# Covering a strand face on ribosomal protein bL21

The target is bL21, a protein of the large ribosomal subunit, here from a Planctomycetota bacterium; the chain shown may be one domain of it.

Target sequence: MYAIVRLGNHQFRAEKGETFAVDSLPNTKPGGTLEVTDVLFTANGADVKVGTPTVKGAKVVLEIIRDQKGKKVRFTKFDRTDNYRRKLGHRQTQTLVRVKDIVV

The binder is a small helical protein of 81 residues, changed a little at a time.

Starting binder sequence: SEEIEEYIDYIVEFIVTYLPTELDPSQLISFLKKFVDEHGVGKSEVNELEKEADSLSKEEFLEKFKKNFKKILKKALENNQ

Predicted structure:
């Protein structure tokens, strides 16, 4: 059984026990949980529900594993290398989550 | 409008990838009939697909399923404004 959920501006496929990284979630801590009700689609074999826009009564429970850094952003040009090297130390922050449960 | 169309395209493409691995054409038609009954739109699109099902190859059926489901889902979303 799996679901498609919307978190922020992105959609994610959720299947129990799987992990995925999302943009940083405010007010979350490792070991905490998050309930997502923006469920767009659920499938359990042939039992399929499509949201209009959300599947009523469905939720996905996420366990917060940790915050982590994403890929580095690079700014490189011949004439400005020193300034851009200092800025290229930035990385986007992500939150790693695990699908704990899918409730339909 | 644009957000609704992007949603429709995303979900329909995912469903067309997923459902044919689990359901044959008659089961896909049953899925559409249940969806139409639940939302009150798209009966003519499902009836037309059902009439053509026996004369279509599997690839032709899935292409028409995709087109008809896009129309049905769009109508359902517009009615739920």

The site is a mostly greasy patch of strands: the target's Y2, I4, L40, F41, A43, V48 and V50, with R13 the one charged residue. Loop residues G45, A46, G51, T52 and P53 border it. Every structure here, and every effect on binding, is computed from how a structure prediction model rates the interface; nothing has been measured. Each round is compared with the running best, which at first is the starting design.

## Helix 1 against the strands

### Round 1

Problem: Y18 sits on the binder's helix 1 and A76 on its helix 4. The model has no placement it trusts for the starting design, so what either residue touches is unknown. What happens to binding of the target when the binder carries Y18M/A76L?

Solution: Binding probably deteriorates, and the starting design stays the running best. The new pose is no more trustworthy, so no contact explains the drop, and the two swaps can't be told apart.

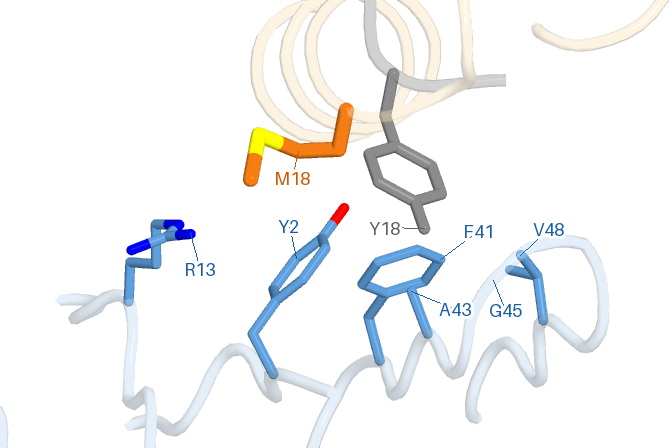
Close-up of Y18M, with the old side chain in gray, the new one in orange and the target's Y2, R13, F41, A43, G45 and V48 in blue. In every panel, a dashed line is a polar contact in that particular model; some don't hold up in repeat predictions, and the text doesn't count them.

### Round 2

Problem: Position 18 comes up again, now with N80 near the end of helix 4. Neither has a dependable contact in the running best. What happens to binding if we go with Y18K/N80F?

Solution: Nothing much, by the model's estimate; it's roughly unchanged, and the running best stays. A positive charge at 18 and a ring at 80 are both large changes in chemistry, but without a reliable pose there is nothing to pin the result on.

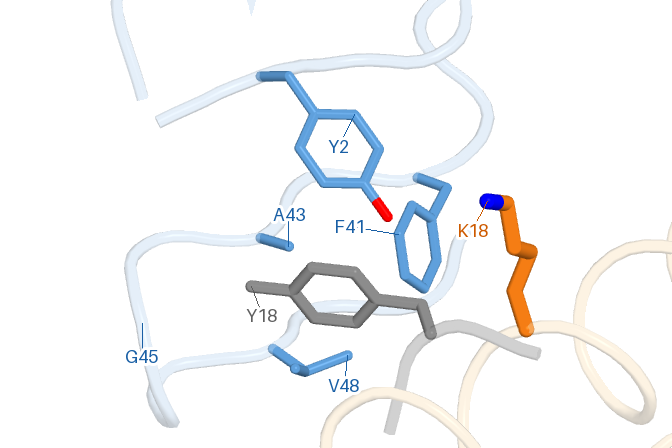
Close-up of Y18K near the target's Y2, F41, A43, G45 and V48.

### Round 3

Problem: Y7 and Y18 are both on helix 1, and K64 is on helix 4. Their contacts are still undefined. Suppose someone swapped in Y7F/Y18Q/K64R. Would that be an upgrade for binding?

Solution: No, a predicted downgrade, so the running best is kept. Y7F removes a hydroxyl, Y18Q replaces a ring with an amide, and K64R keeps its positive charge. The model doesn't show which one matters.

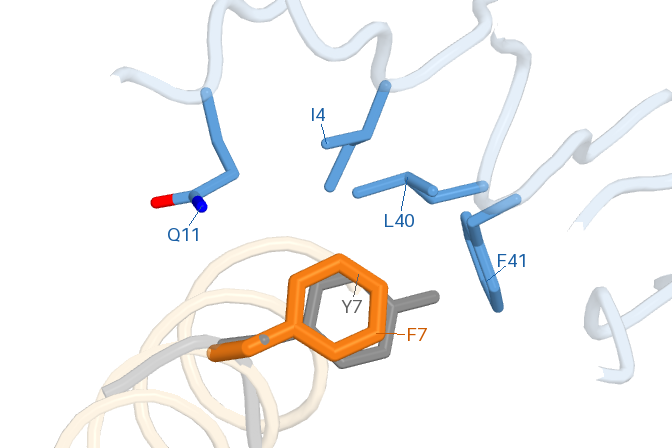
Close-up of Y7F, with the old binder laid onto the new pose, near the target's I4, Q11, L40 and F41.

### Round 4

Problem: I11 and I15 lie one turn apart on helix 1, again with no contacts to rely on. What happens to binding of the target when the binder carries I11M/I15M?

Solution: Binding probably stays level, and the running best stands. Both swaps trade a branched greasy side chain for a flexible one, so the character of the helix hardly changes. The pose remains unsettled.

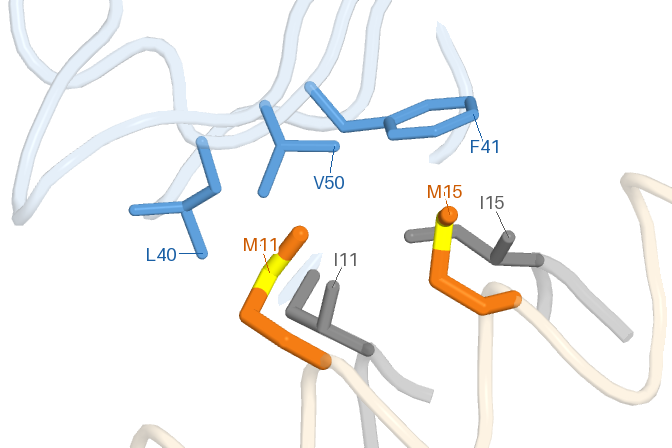
Close-up of I11M and I15M near the target's L40, F41 and V50.

### Round 5

Problem: E6 and F14 are on helix 1, two turns apart. Neither has a known partner on the target. What happens to binding if we go with E6A/F14E?

Solution: It improves, on the model's reckoning, and this design becomes the running best. The binder now has a pose with readable contacts. E14 hydrogen-bonds to the target's Y2 and rests against its I4 and F41, while A6 has no lasting contact. Glutamate can form a hydrogen bond that phenylalanine's side chain can't, which may help, though E6A came along too.

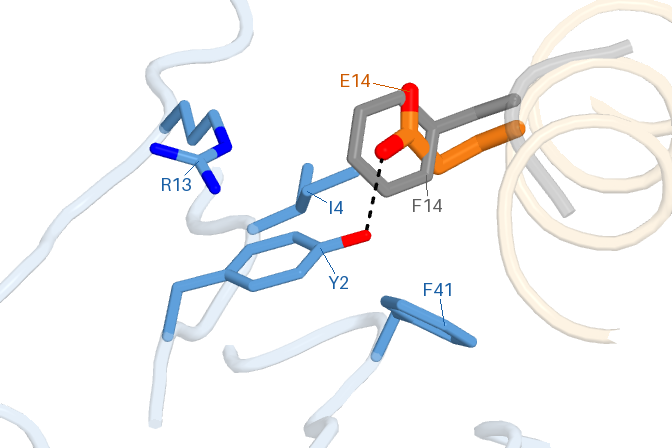
Close-up of F14E near the target's Y2, I4, R13 and F41.

## Reaching the G51–T52 loop

### Round 6

Problem: In the running best, E2 at the start of helix 1 has no steady partner. L19, in the loop after that helix, sits against the target's V48. L73 on helix 4 only grazes the target's V50, G51 and T52. Suppose someone swapped in E2R/L19Y/L73F. Would that be an upgrade for binding?

Solution: Yes, a predicted upgrade, and all three swaps are carried forward. F73 now presses on the target's V50 and T52, probably because its ring offers more greasy surface than leucine. Y19 merely brushes V48, and R2 touches nothing steadily. Elsewhere, the binder's I11 and F31 reach V50 and Y18 reaches G45, while E22 lets go of G45. The three swaps can't be ranked against each other.

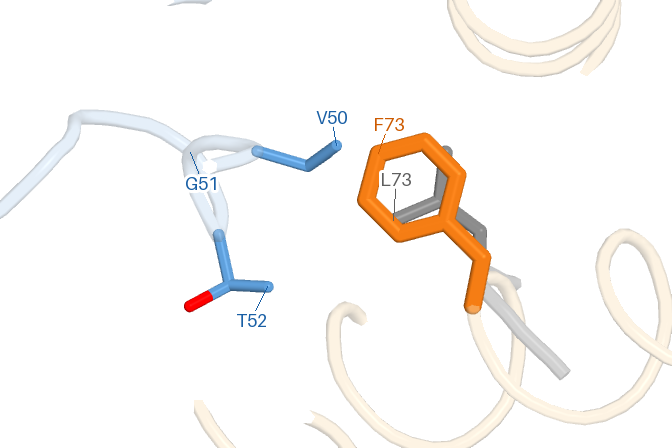
Close-up of L73F near the target's V50, G51 and T52.

### Round 7

Problem: Y18 now lies against the target's Y2, A43, G45 and V48 and hydrogen-bonds to the backbone of G45. F73 covers V50 and T52. What happens to binding of the target when the binder carries Y18T/F73H?

Solution: Binding probably deteriorates, and the running best is unchanged. The model no longer trusts its placement, so the new contacts can't be read. Both swaps give up greasy surface for something smaller or more polar, a plausible reason for the loss, but it can't be split between them.

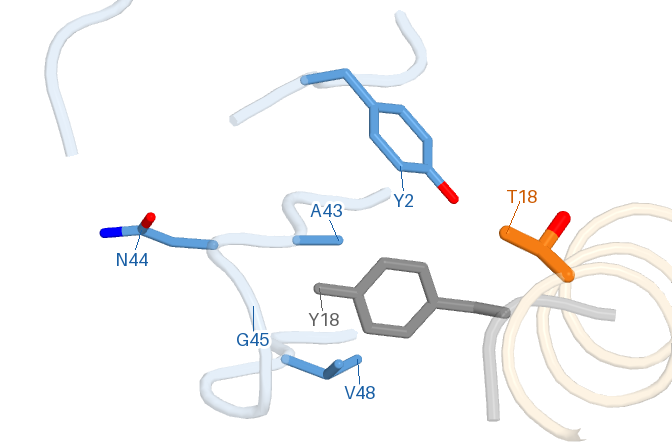
Close-up of Y18T near the target's Y2, A43, N44, G45 and V48.

## The greasy middle and helix 2

### Round 8

Problem: I15 on helix 1 sits against the target's F41 and V50. L23, in the loop before helix 2, sits against the target's A46. What happens to binding if we go with I15F/L23F?

Solution: Binding gets much weaker in the prediction, and the swaps are dropped. The trusted pose is gone. Both positions stay greasy, so polarity isn't the issue; the larger rings may simply not fit. Which one does the harm is unresolved.

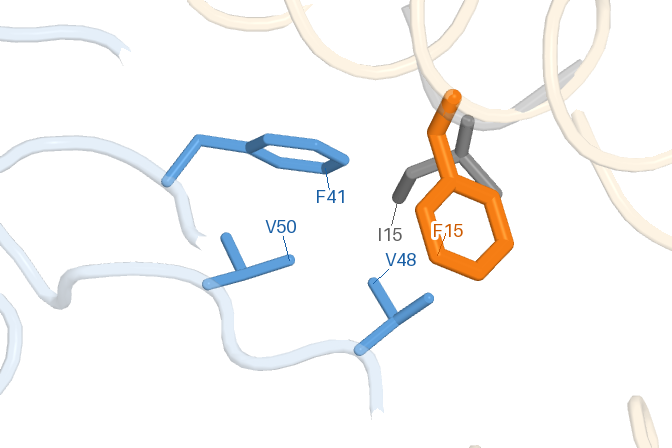
Close-up of I15F, with the variant laid onto the earlier design's pose, near the target's F41, V48 and V50.

### Round 9

Problem: E14 hydrogen-bonds to the target's Y2 and also lies against Y2, I4 and F41. Q27, on helix 2, has only a glancing touch on the target's A46. Suppose someone swapped in E14D/Q27M. Would that be an upgrade for binding?

Solution: No, a large predicted downgrade, and the running best stays put. The pose falls apart. Aspartate keeps the charge but is shorter than glutamate, so it may not reach the same partners. Q27M could share the blame.

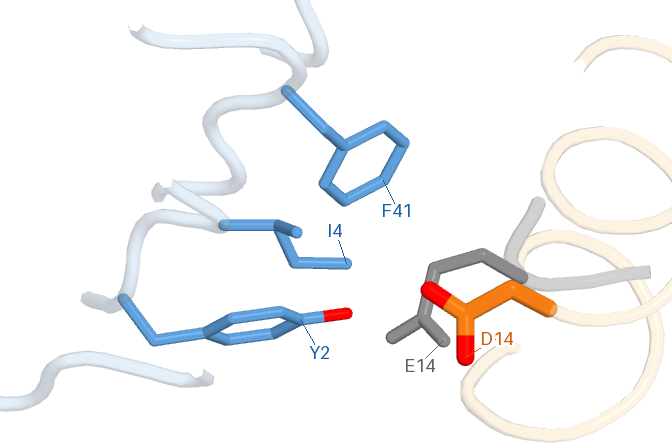
Close-up of E14D, with the variant laid onto the earlier design's pose, near the target's Y2, I4 and F41.

### Round 10

Problem: L28 on helix 2 has no steady contact with the target. F73 covers V50 and T52, and N80 hydrogen-bonds to T52, both to its side chain and to its backbone. What happens to binding of the target when the binder carries L28I/F73L/N80Q?

Solution: Binding probably deteriorates, so none of the three is kept. L73 holds V50 but loses T52, and Q80 rests on T52 without the hydrogen bonds. I28 still touches nothing steadily. The binder's Y7 gains a hydrogen bond to the backbone of L40, which doesn't make up the difference. The lost T52 contacts are a likely cause, shared between positions 73 and 80.

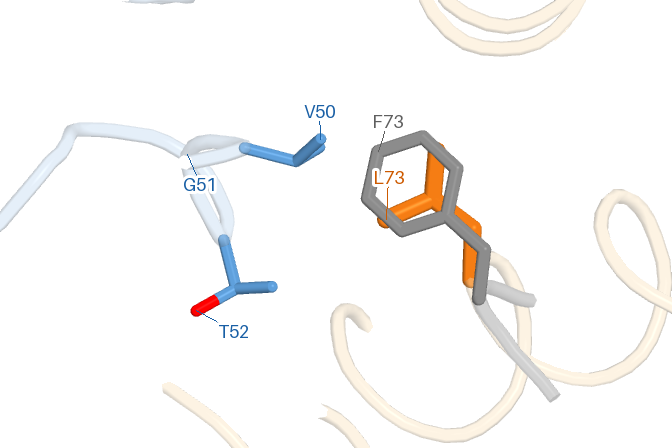
Close-up of F73L near the target's V50, G51 and T52.

### Round 11

Problem: Q27 grazes the target's A46, H39 at the end of helix 2 sits against T52, and F69 on helix 4 sits against V50. What happens to binding if we go with Q27I/H39Y/F69W?

Solution: It gets much weaker, the model predicts, and the running best survives. No dependable pose remains. Two of the swaps add bulk at residues already in contact, which may crowd the interface, but nothing separates the three.

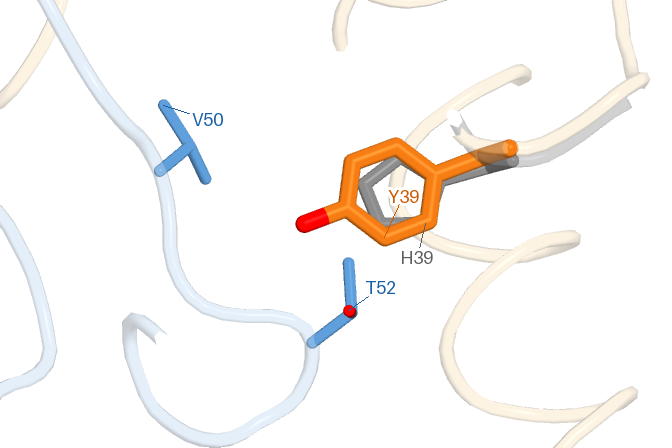
Close-up of H39Y, with the variant laid onto the earlier design's pose, near the target's V50 and T52.

## Around G51 and A43

### Round 12

Problem: Y10 on helix 1 lies against the target's I4 and Q11. F73 is still on V50 and T52. Suppose someone swapped in Y10M/F73Y. Would that be an upgrade for binding?

Solution: Yes, a predicted upgrade, and the pair joins the running best. Y73 keeps V50 and T52 and adds a hydrogen bond to the backbone of G51, while M10 keeps only Q11. The binder's I15 loses F41 and its F69 loses V50. Tyrosine's hydroxyl allows that extra bond without giving up the ring, which may help, but Y10M is not ruled out as the source.

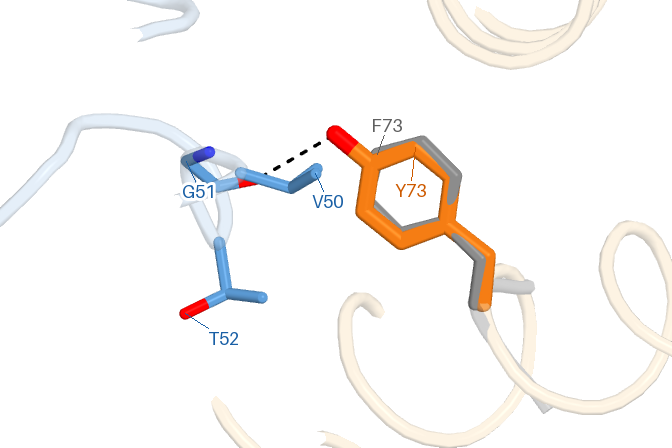
Close-up of F73Y near the target's V50, G51 and T52.

### Round 13

Problem: Y19 now hydrogen-bonds to the backbone of the target's A46 and sits against V48. K34 on helix 2 forms a salt bridge with the target's D47. What happens to binding of the target when the binder carries Y19L/K34R?

Solution: Binding probably deteriorates, and both swaps are set aside. L19 covers F41 and V48 but can't form the hydrogen bond. R34 has the right charge for D47, yet makes no steady contact. The binder's L23 does gain A46. Losing two polar contacts is a reasonable explanation, with no way to weigh one against the other.

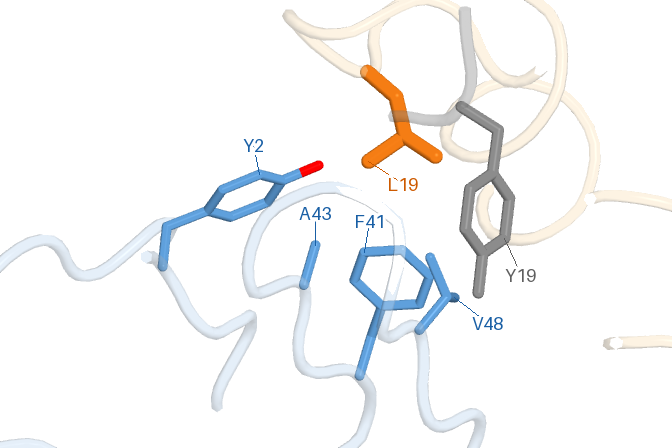
Close-up of Y19L, with the old binder laid onto the new pose, near the target's Y2, F41, A43 and V48.

### Round 14

Problem: Y18 sits against the target's Y2, A43, G45 and V48 and hydrogen-bonds to the backbone of G45. This time position 18 changes alone. What happens to binding if we go with Y18M?

Solution: It improves, according to the model, and M18 enters the running best. The new side chain covers only A43 and V48, and the bond to G45 is gone. Around it, the binder's L23 settles on A46 and V48, and I15 trades V50 for F41, while Y19 loses both A46 and V48. Methionine is flexible and greasy, which probably suits A43 and V48. Since it is the only swap, the gain belongs to it.

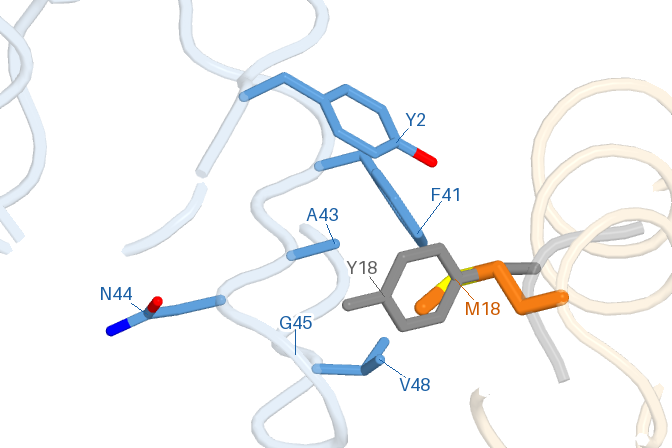
Close-up of Y18M near the target's Y2, F41, A43, N44, G45 and V48.

### Round 15

Problem: M18 covers A43 and V48, and L28 has no steady contact. Y73 lies against V50, G51 and T52 and hydrogen-bonds to the backbone of G51. Suppose someone swapped in M18Q/L28I/Y73H. Would that be an upgrade for binding?

Solution: No, a large predicted downgrade, and the running best holds. Q18 hydrogen-bonds to the target's Y2 but leaves A43 and V48. H73 keeps V50 and the G51 bond but loses T52, and I28 stays idle. The binder's N80 gains a hydrogen bond to T52, while I11 loses L40. Less greasy cover at 18 and 73 fits the drop, though the swaps came together.

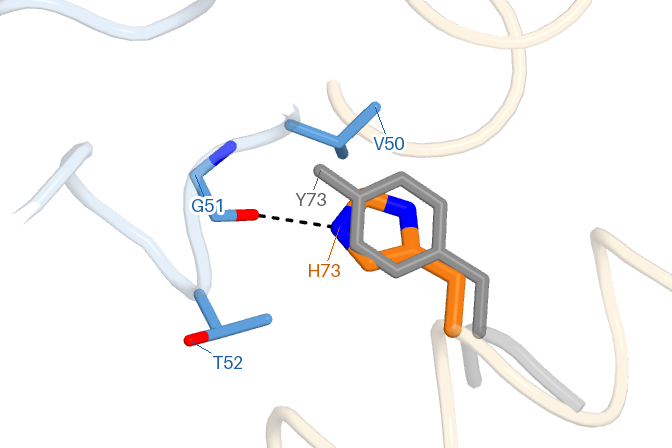
Close-up of Y73H near the target's V50, G51 and T52.

## The length of helix 1, and V50

### Round 16

Problem: Y7 sits against the target's L40 and hydrogen-bonds to the backbone of G51 and P53. M18 covers A43 and V48. What happens to binding of the target when the binder carries Y7F/M18H?

Solution: Binding probably deteriorates, so the running best remains. F7 keeps L40 but loses both hydrogen bonds. H18 keeps A43 and V48 and adds a bond to the backbone of G45. Elsewhere, the binder's I15 moves from F41 to V50, Y19 gains V48, N80 gains a bond to T52, M10 loses Q11 and L23 loses A46. Histidine is more polar than methionine, which may cost something beside A43 and V48, but the contacts don't settle it.

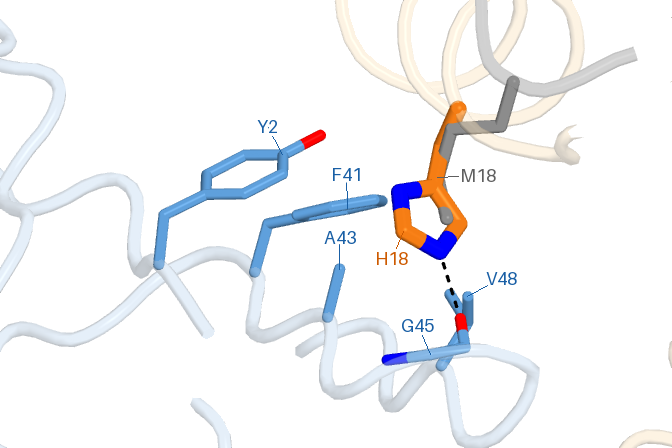
Close-up of M18H near the target's Y2, F41, A43, G45 and V48.

### Round 17

Problem: I15 sits against the target's F41, and F69 against its V50. What happens to binding if we go with I15W/F69M?

Solution: Binding gets far weaker in the model's view, and the running best is untouched. The pose is lost. Tryptophan is much larger than isoleucine and may not fit beside F41, but F69M also removes a ring, so the cause stays open.

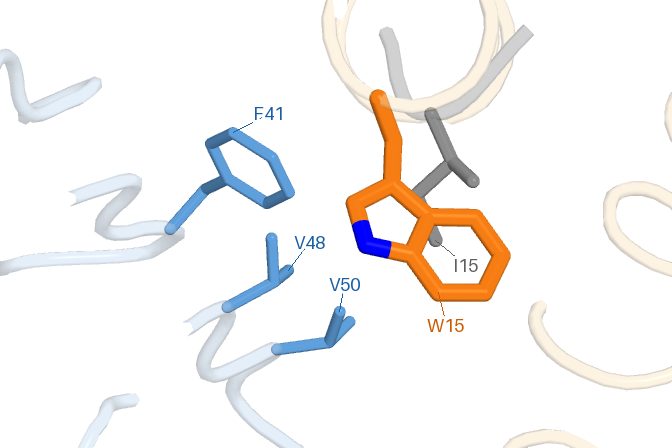
Close-up of I15W near the target's F41, V48 and V50.

### Round 18

Problem: F31 on helix 2 sits against the target's V50. Y73 lies against V50, G51 and T52, with its hydrogen bond to the backbone of G51. Suppose someone swapped in F31Y/Y73E. Would that be an upgrade for binding?

Solution: No, a steep predicted downgrade, and neither swap is kept. No trusted pose remains. Y73E puts a negative charge where a ring had covered V50, a likely problem, though F31Y may contribute.

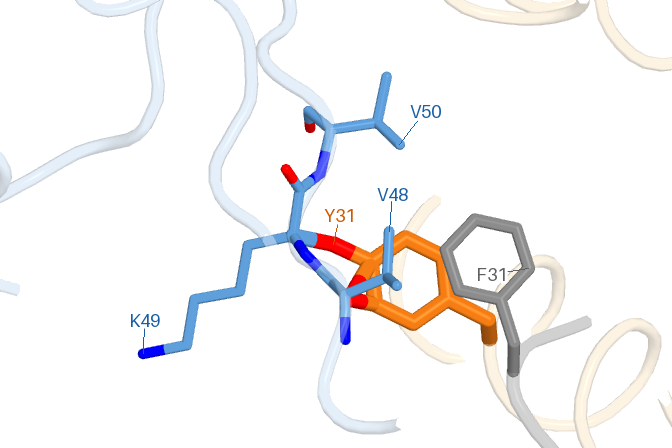
Close-up of F31Y near the target's V48, K49 and V50.

### Round 19

Problem: Y7 sits against L40 and hydrogen-bonds to the backbone of G51 and P53. Y73 covers V50, G51 and T52 and bonds to the backbone of G51. What happens to binding of the target when the binder carries Y7F/Y73F?

Solution: Binding probably improves, and this becomes the running best. F7 lies against L40 and P53, and F73 against V50 and T52; the hydrogen bonds from both tyrosines are gone. The binder's M10 gains I4, N80 gains a bond to T52, and I11 loses L40. Keeping the rings without their polar hydroxyls may suit these greasy surroundings, but the two swaps aren't separated.

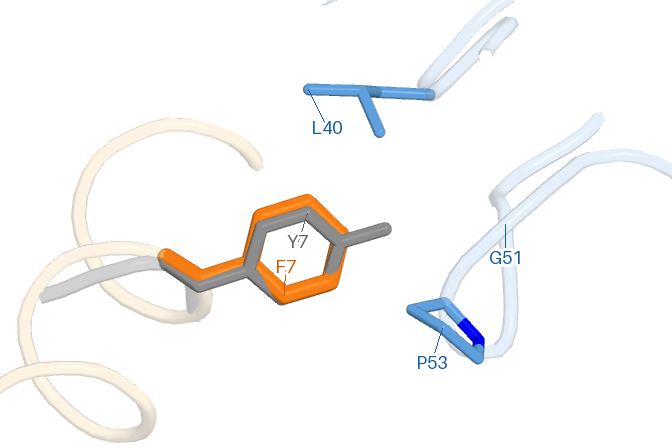
Close-up of Y7F near the target's L40, G51 and P53.

## The final design

The overall best is the design from round 19. It carries E2R, E6A, Y7F, Y10M, F14E, Y18M, L19Y and L73F, and its predicted binding is far better than the start's, with a pose the model trusts.

Final binder sequence: SREIEAFIDMIVEEIVTMYPTELDPSQLISFLKKFVDEHGVGKSEVNELEKEADSLSKEEFLEKFKKNFKKIFKKALENNQ

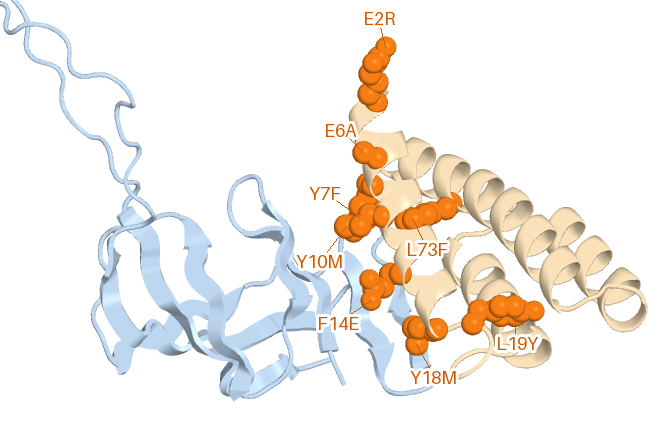
The whole final complex, with the target in pale blue, the binder in pale orange and the side chains that differ from the start as orange spheres.

## What this target wants from a binder

The predictions favor a greasy helix 1 with one well-placed acid. F7 covers the target's L40 and P53, M10 its I4, I11 its F41 and V50, and I15 its F41. E14 bonds to Y2, and the shorter aspartate appeared only in a much weaker pair. At 15, phenylalanine and tryptophan also came only in much weaker pairs, so extra bulk there looks risky.

Position 18 gives the clearest lesson. Once the pose is settled, methionine against A43 and V48 is predicted to beat tyrosine on its own. Threonine, glutamine and histidine all sat in weaker combinations.

Position 73 favors a ring over V50 and T52. Leucine, histidine and glutamate fared worse in company, while phenylalanine and tyrosine each appeared in improved designs, so the choice between them is open.

Around these, L23 and Q27 meet A46, F31 and F69 meet V50, F35 and H39 meet T52, and L77 meets T52 and P53. N80 suits T52 through hydrogen bonds, which the longer glutamine lost. The predictions advise against adding bulk or polarity to this greasy core, and against counting hydrogen bonds as gains in themselves: some improved designs gave them up.